# Side-chain replacements in a minibinder against a Photobacterium regulator

The target is a putative transcription regulator from Photobacterium, or possibly one domain of it.

Target sequence: MVDMTSRYLFDLMQRYRAKMKTAVGAKALNLNAMHIQCIRYINEVGNCTANLIVQGLDRDKSQISLVIRDMAKRGWIELLPNPEDKRSKLIKLTDEGTELLEKVIQEEAVVAQKMKEGLSHEDIETFDRIVLTMQKNLMK

Starting minibinder: SVTAEELREAQDRIYETVKSEFPDRVPSASLRLLRRMLDKAPSVLDALIAGMFILNMNGVLDD

A model of the two together, with the target as the first chain:
Amino acid sequence: MVDMTSRYLFDLMQRYRAKMKTAVGAKALNLNAMHIQCIRYINEVGNCTANLIVQGLDRDKSQISLVIRDMAKRGWIELLPNPEDKRSKLIKLTDEGTELLEKVIQEEAVVAQKMKEGLSHEDIETFDRIVLTMQKNLMK
Amino acid sequence: SVTAEELREAQDRIYETVKSEFPDRVPSASLRLLRRMLDKAPSVLDALIAGMFILNMNGVLDD
């Protein structure tokens, strides 16, 4: 019998990726990974600026600038005066931007639950044992 | 059954793997989110899903 384990693992990962892309994109959000990264970072960092996003995400400054402009145009973020530095703007999520972040988190939870449809608690415990055994074997 | 210690070790291993294998792709903010998701994961399966989510969110799975 040809061993299919690595092929099945790869196929599962590719199906997860495709499902997440459809779940986020098909909701007419037109988001890419960089939009989502920025929204999460802005939500987590107080007094956020474009330079903090560039440093925090370790991404190209010009790409971050385009994403910020797009999110501001769409009403997901607002740019506010920065009393500490007149050359920069503070970036905050709007109510609409916060709702967008919540939707992305909800879609992750939906996909995770869909992956577990038809699995019992016992199935999940068995899966855990199998994965831990396989990891242990690869460390020998 | 997987023990609470084995689950914690799996959670920590997933965290350290993401941190060490993708240092240029997964920024500190994403690692903090991953830590929180892993701390709440009730199973190794849920911990793996959290890892996949973080990698996907940072474009790693697009390669």

All structures and outcomes here are computed rather than measured, and come from assessing the interface of each predicted complex.

## The terminal loops and the start of helix 3

The first candidate, p.Val2Leu + p.Leu61Pro, is expected to be a weaker binder than the starting design, which remains the baseline. In the binder's terminal loops, Val2 rests against target Asp128, Arg129 and Leu132, while Leu61 touches target Arg17 and hydrogen-bonds to it through the backbone. The candidate has no reliable predicted placement, so the loss cannot be traced to either replacement.

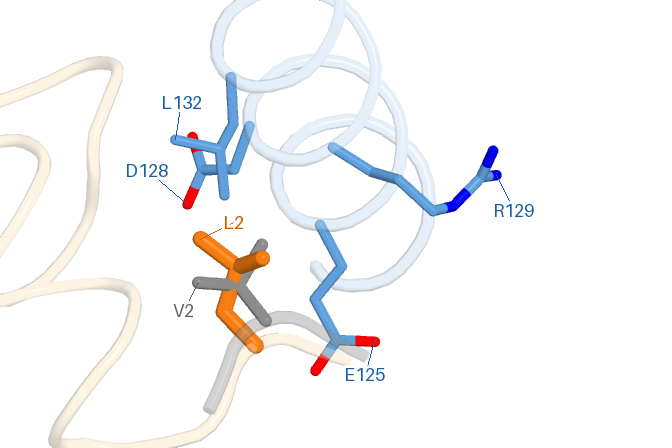
The p.Val2Leu replacement near target Asp128, Arg129 and Leu132, with the old side chain gray, the new one orange and target residues blue. Throughout, dashed lines are the polar contacts of just the one model drawn; a bond that most other predictions lack is treated as absent in the text.

A weaker binder is also expected from p.Ala29Ser + p.Leu45Phe. Binder Ala29, in helix 2, lies against target Tyr41, and binder Leu45, in helix 3, sits among target Lys116, Ile124 and Phe127. Added polarity at the first site or bulk at the second could be responsible, but the modelled complex is too uncertain to tell.

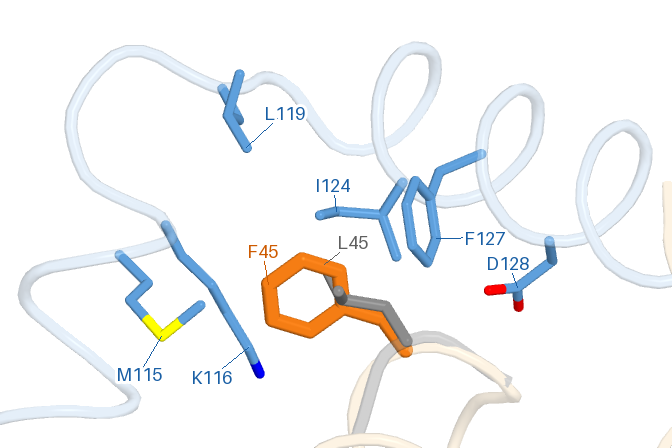
The p.Leu45Phe replacement among target Lys116, Ile124 and Phe127.

With p.Asn56Gly + p.Leu61Phe, the design is again expected to bind more weakly. Binder Asn56 only grazes the target around Tyr16 and Met20, but it lies within helix 3, which a flexible glycine may destabilize. The accompanying replacement puts a ring where leucine met target Arg17. No dependable binding arrangement emerges.

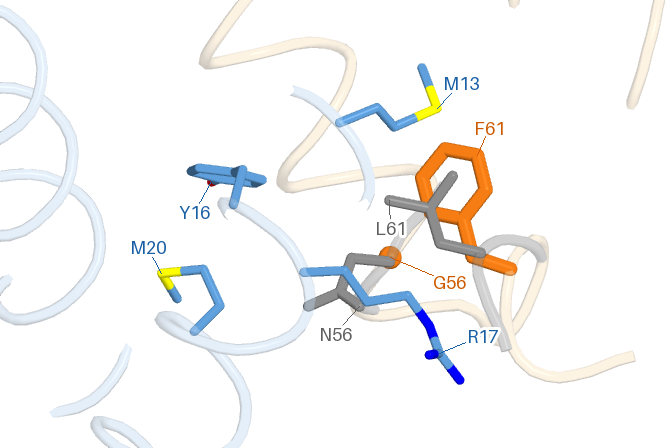
The p.Asn56Gly + p.Leu61Phe replacements beside target Met13, Tyr16, Arg17 and Met20.

On its own, p.Leu45Ile is expected to give a weaker binder, so the starting design is still the baseline. Besides its side-chain packing, binder Leu45 makes a backbone hydrogen bond to target Asp128, whereas the isoleucine candidate cannot be placed with confidence. Isoleucine is similarly hydrophobic but branches closer to the backbone, which suggests that shape matters here.

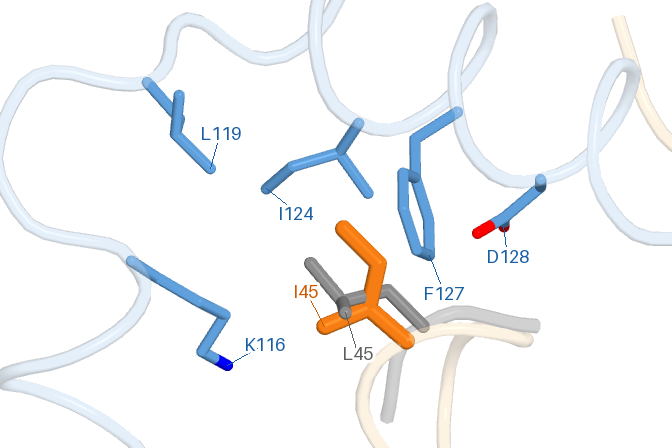
The p.Leu45Ile replacement among target Lys116, Ile124, Phe127 and Asp128.

## The far end of helix 3 and the following loop

The candidate p.Met52Leu + p.Phe53Arg is expected to be a much stronger binder and becomes the baseline. Binder Met52 contacts target Tyr16 and Met115, while its successor Leu52 contacts Met13 and Tyr16. Binder Phe53 lies against target Met20, Arg40 and Glu108, whereas Arg53 keeps the Glu108 contact and adds a salt bridge to it. Binder Asn56 and Leu61 also settle against target Tyr16, and binder Ile49 against target Lys116. Arginine plausibly suits this partly charged surface better than a nonpolar ring, although neither replacement is tested alone.

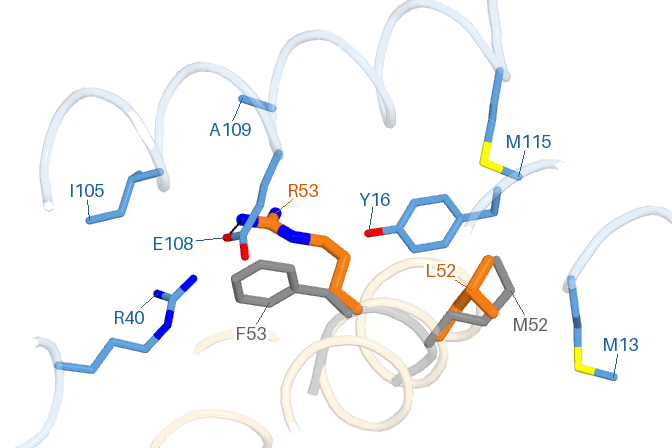
The p.Met52Leu + p.Phe53Arg replacements with target Met13, Tyr16, Arg40, Glu108 and Met115.

Against this baseline, p.Leu61Arg is expected to make a much weaker binder. Binder Leu61 lies on target Tyr16 and Arg17, and with arginine there the complex is no longer reliably predicted. Repulsion from target Arg17 is a likely contributor.

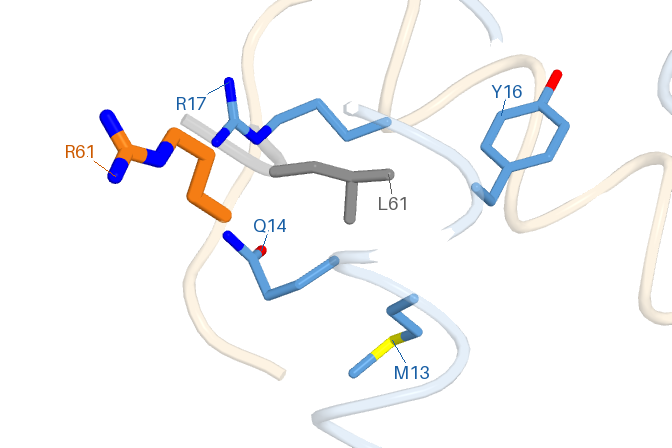
The p.Leu61Arg replacement, laid onto the earlier design's pose, near target Tyr16 and Arg17.

At the same position, p.Leu61Phe is expected to yield a weaker binder. Binder Phe61 contacts target Met13 and Arg17, with a backbone hydrogen bond to the latter, but both it and binder Asn56 lack the baseline's packing on target Tyr16. The larger ring appears to fit this corner less well than leucine.

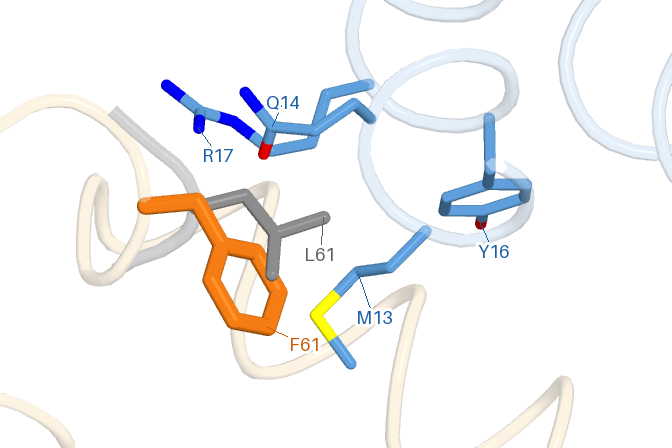
The p.Leu61Phe replacement beside target Met13, Gln14, Tyr16 and Arg17.

The replacement p.Met57Glu is expected to produce a much stronger binder and is carried forward. Binder Met57, in helix 3, simply rests against target Arg40, whereas Glu57 forms a salt bridge with it and contacts target Gln37. Binder Leu33 also gains packing on target Arg40. Charge pairing seems to outweigh the costs: binder Arg53 now lies near that same positive residue, binder Ile49 loses target Ala112, and binder Leu61 loses target Tyr16.

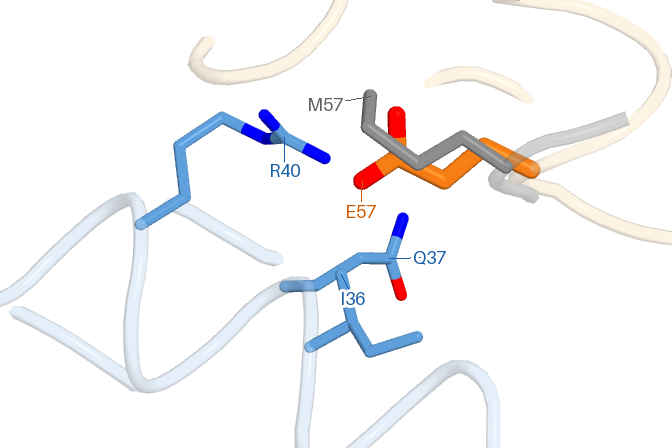
The p.Met57Glu replacement with target Ile36, Gln37 and Arg40.

## Helices 2 and 3 and their flanking loops

The candidate p.Pro27Thr is expected to be a comparable binder and is not kept. Either residue in this binder loop rests against target Leu57. Binder Ser28 loses its hydrogen bond to target Gly56, binder Ala29 loses its packing there, and binder Glu57 lies near the like-charged target Glu108. The contacts do not explain why these changes cost so little.

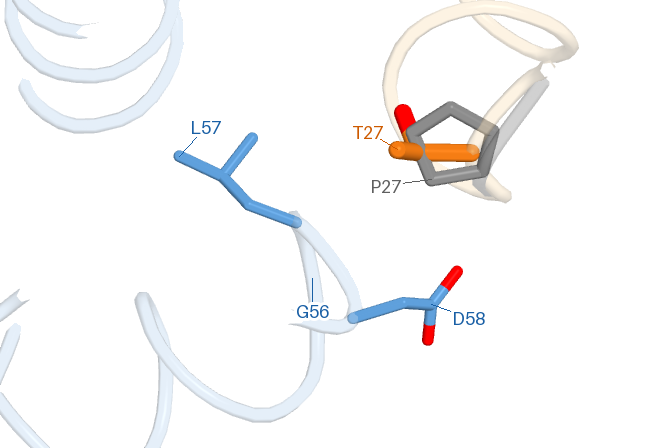
The p.Pro27Thr replacement next to target Gly56, Leu57 and Asp58.

For p.Leu45Ala + p.Glu57Arg, the expectation is a much weaker binder, with no trustworthy placement on the target. Alanine removes most of the side chain that meets target Ile124 and Phe127, and arginine reverses the charge that pairs with target Arg40. Either could account for the loss.

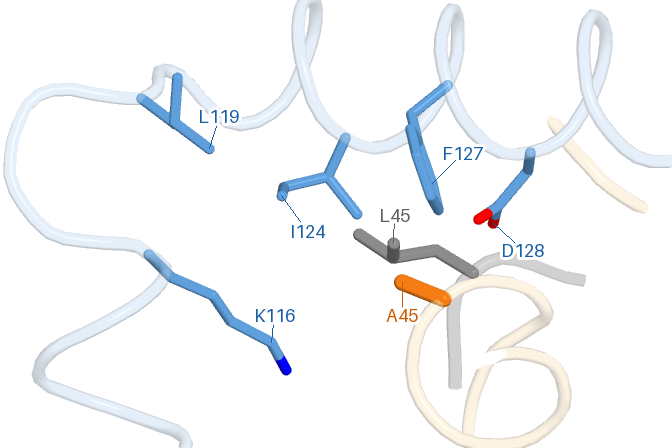
The p.Leu45Ala replacement among target Lys116, Ile124 and Phe127.

Combining p.Ser43Phe + p.Glu57Ser is expected to give a weaker binder. In the loop before helix 3, binder Ser43 hardly reaches the target, while Phe43 lies against target His121, Ile124 and Asp128. Binder Ser57, however, gives up the salt bridge to target Arg40, and binder Ser28 and Ala29 lose their hold on target Gly56. The new aromatic contact apparently fails to compensate.

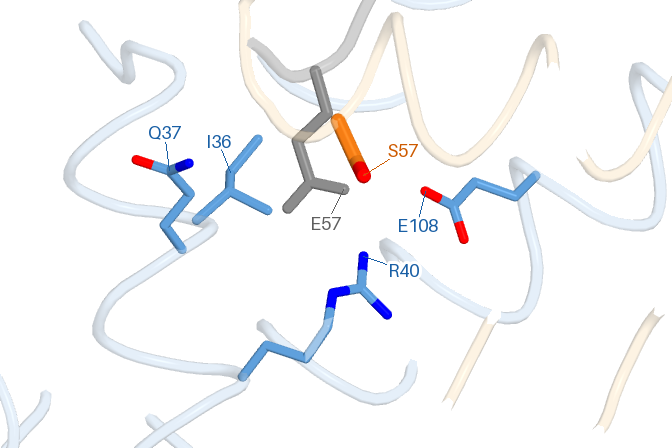
The p.Glu57Ser replacement near target Gln37, Arg40 and Glu108.

The pair p.Ala29Ile + p.Asp62Glu is likewise expected to make a weaker binder. Binder Ile29 still touches target Tyr41 but lacks alanine's packing and backbone hydrogen bond with target Gly56. Nearby, binder Ser28 loses its bond to that glycine, and binder Arg32 its salt bridge to target Glu44, as if added bulk displaced helix 2. At the binder's tail, Glu62 only brushes target Arg17, with which Asp62 forms a salt bridge.

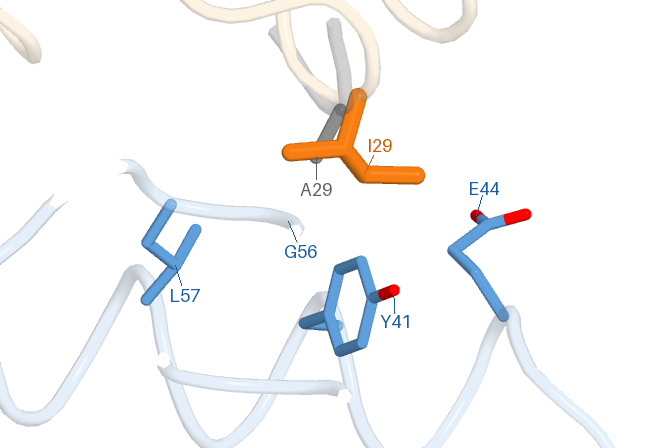
The p.Ala29Ile replacement with target Tyr41, Glu44, Gly56 and Leu57.

## Helix 1 and the contacts around helix 3

With p.Ala10Phe + p.Ile14Leu, both in helix 1, the design is expected to be a stronger binder and becomes the baseline. Binder Ala10 scarcely reaches target Leu132, whereas Phe10 lies against both Leu132 and Gln135. Binder Glu6 gains contact with target Leu132, and binder Val44 with target Val131. The ring plausibly extends the hydrophobic interface. Binder position 14 has no stable target contact before or after, but an indirect contribution cannot be excluded.

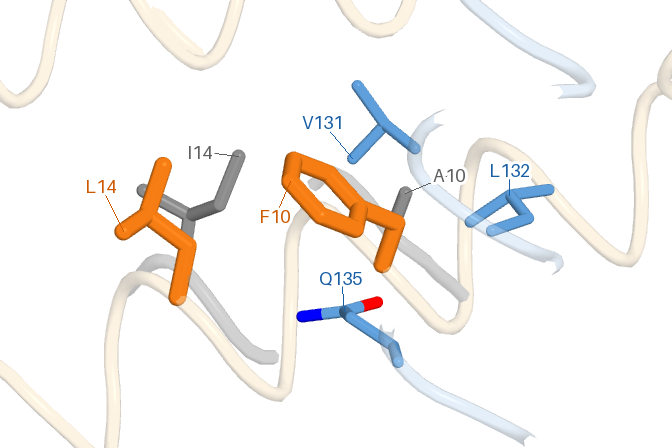
The p.Ala10Phe + p.Ile14Leu replacements with target Val131, Leu132 and Gln135.

The candidate p.Leu48Tyr + p.Ile49Phe is expected to be a much weaker binder. In the middle of helix 3, binder Leu48 contacts target Phe127 and Val131, and binder Ile49 contacts target Met115 and Lys116. The aromatic rings may overcrowd this surface, though the prediction is too uncertain to show how they sit.

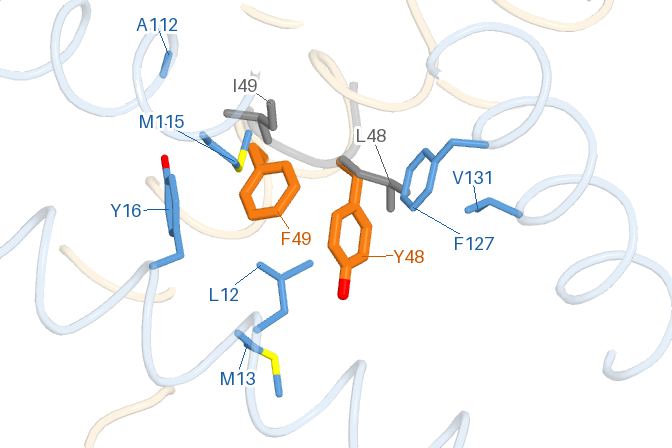
The p.Leu48Tyr + p.Ile49Phe replacements among target Tyr16, Met115, Phe127 and Val131.

From p.Ser28His + p.Leu61Glu, a much weaker binder is also expected. In helix 2, binder His28 loses serine's hydrogen bond to the backbone of target Gly56. Binder Glu61 gains a salt bridge to target Arg17 but lacks the baseline's backbone bond to target Gln14. Packing by binder Glu6, Ile49 and Asn56 on target Leu132, Lys116 and Tyr16, respectively, also disappears. A new charge pair evidently does not guarantee a net gain.

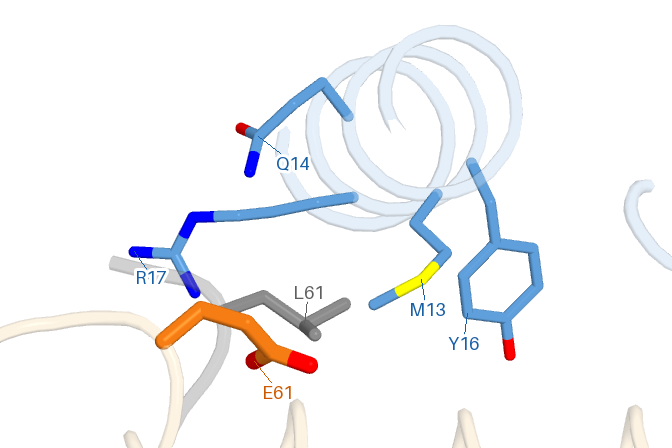
The p.Leu61Glu replacement beside target Gln14, Tyr16 and Arg17.

The candidate p.Arg13Ser + p.Leu45Phe is expected to be a weaker binder than the baseline. In helix 1, binder Arg13 only skims target Met139, while Ser13 hydrogen-bonds to target Gln135. Binder Phe45 keeps leucine's contacts and adds target Met115, but binder Ile49 loses target Lys116, and binder Asn56 shifts from target Tyr16 to Arg17. The ring may disturb the seating of helix 3, although the contacts do not clearly explain the result.

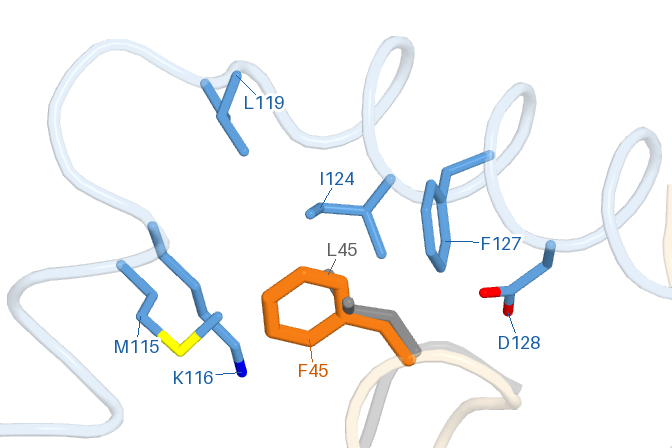
The p.Leu45Phe replacement with target Met115, Lys116, Ile124 and Phe127.

## The interface as a whole

The best design carries p.Ala10Phe + p.Ile14Leu + p.Met52Leu + p.Phe53Arg + p.Met57Glu. Its interface is confidently predicted, and it is expected to be a much stronger binder than the starting design.

Final minibinder: SVTAEELREFQDRLYETVKSEFPDRVPSASLRLLRRMLDKAPSVLDALIAGLRILNENGVLDD

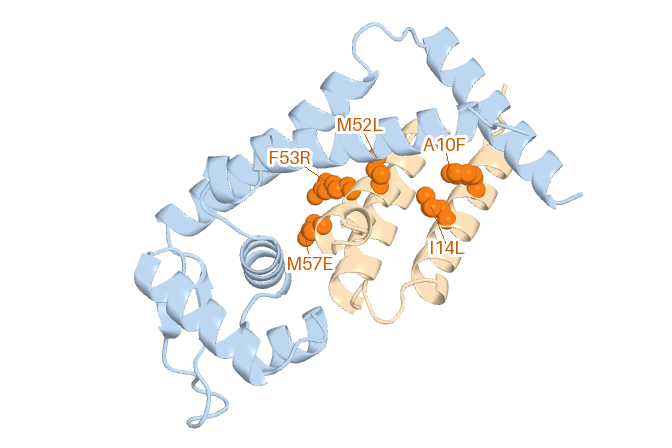
The final complex, with the target pale blue, the binder pale orange and side chains that differ from the start as orange spheres.

The predictions favor an aliphatic face on helix 3, with binder Val44, Leu45, Leu48, Ile49 and Leu52 covering target Met13, Tyr16, Met115, Ile124, Phe127 and Val131. Binder Phe10, introduced together with Leu14, extends that coverage at target Leu132.

They also favor complementary charges. The clearest case is binder Glu57 against target Arg40. Binder Arg53 pairs with target Glu108, binder Arg32 and Arg36 with target Glu44, binder Asp46 with target Lys116, and binder Asp62 with target Arg17. Small residues at binder positions 28 and 29 appear to preserve hydrogen bonding to target Gly56.

Leucine is the favored residue among those tried at binder positions 45 and 61. Single replacements argue against isoleucine at 45 and against arginine or phenylalanine at 61. Less directly, paired replacements argue against aromatic rings at 45, 48 and 49, bulk at 28 and 29, and loss of the negative charge at 57.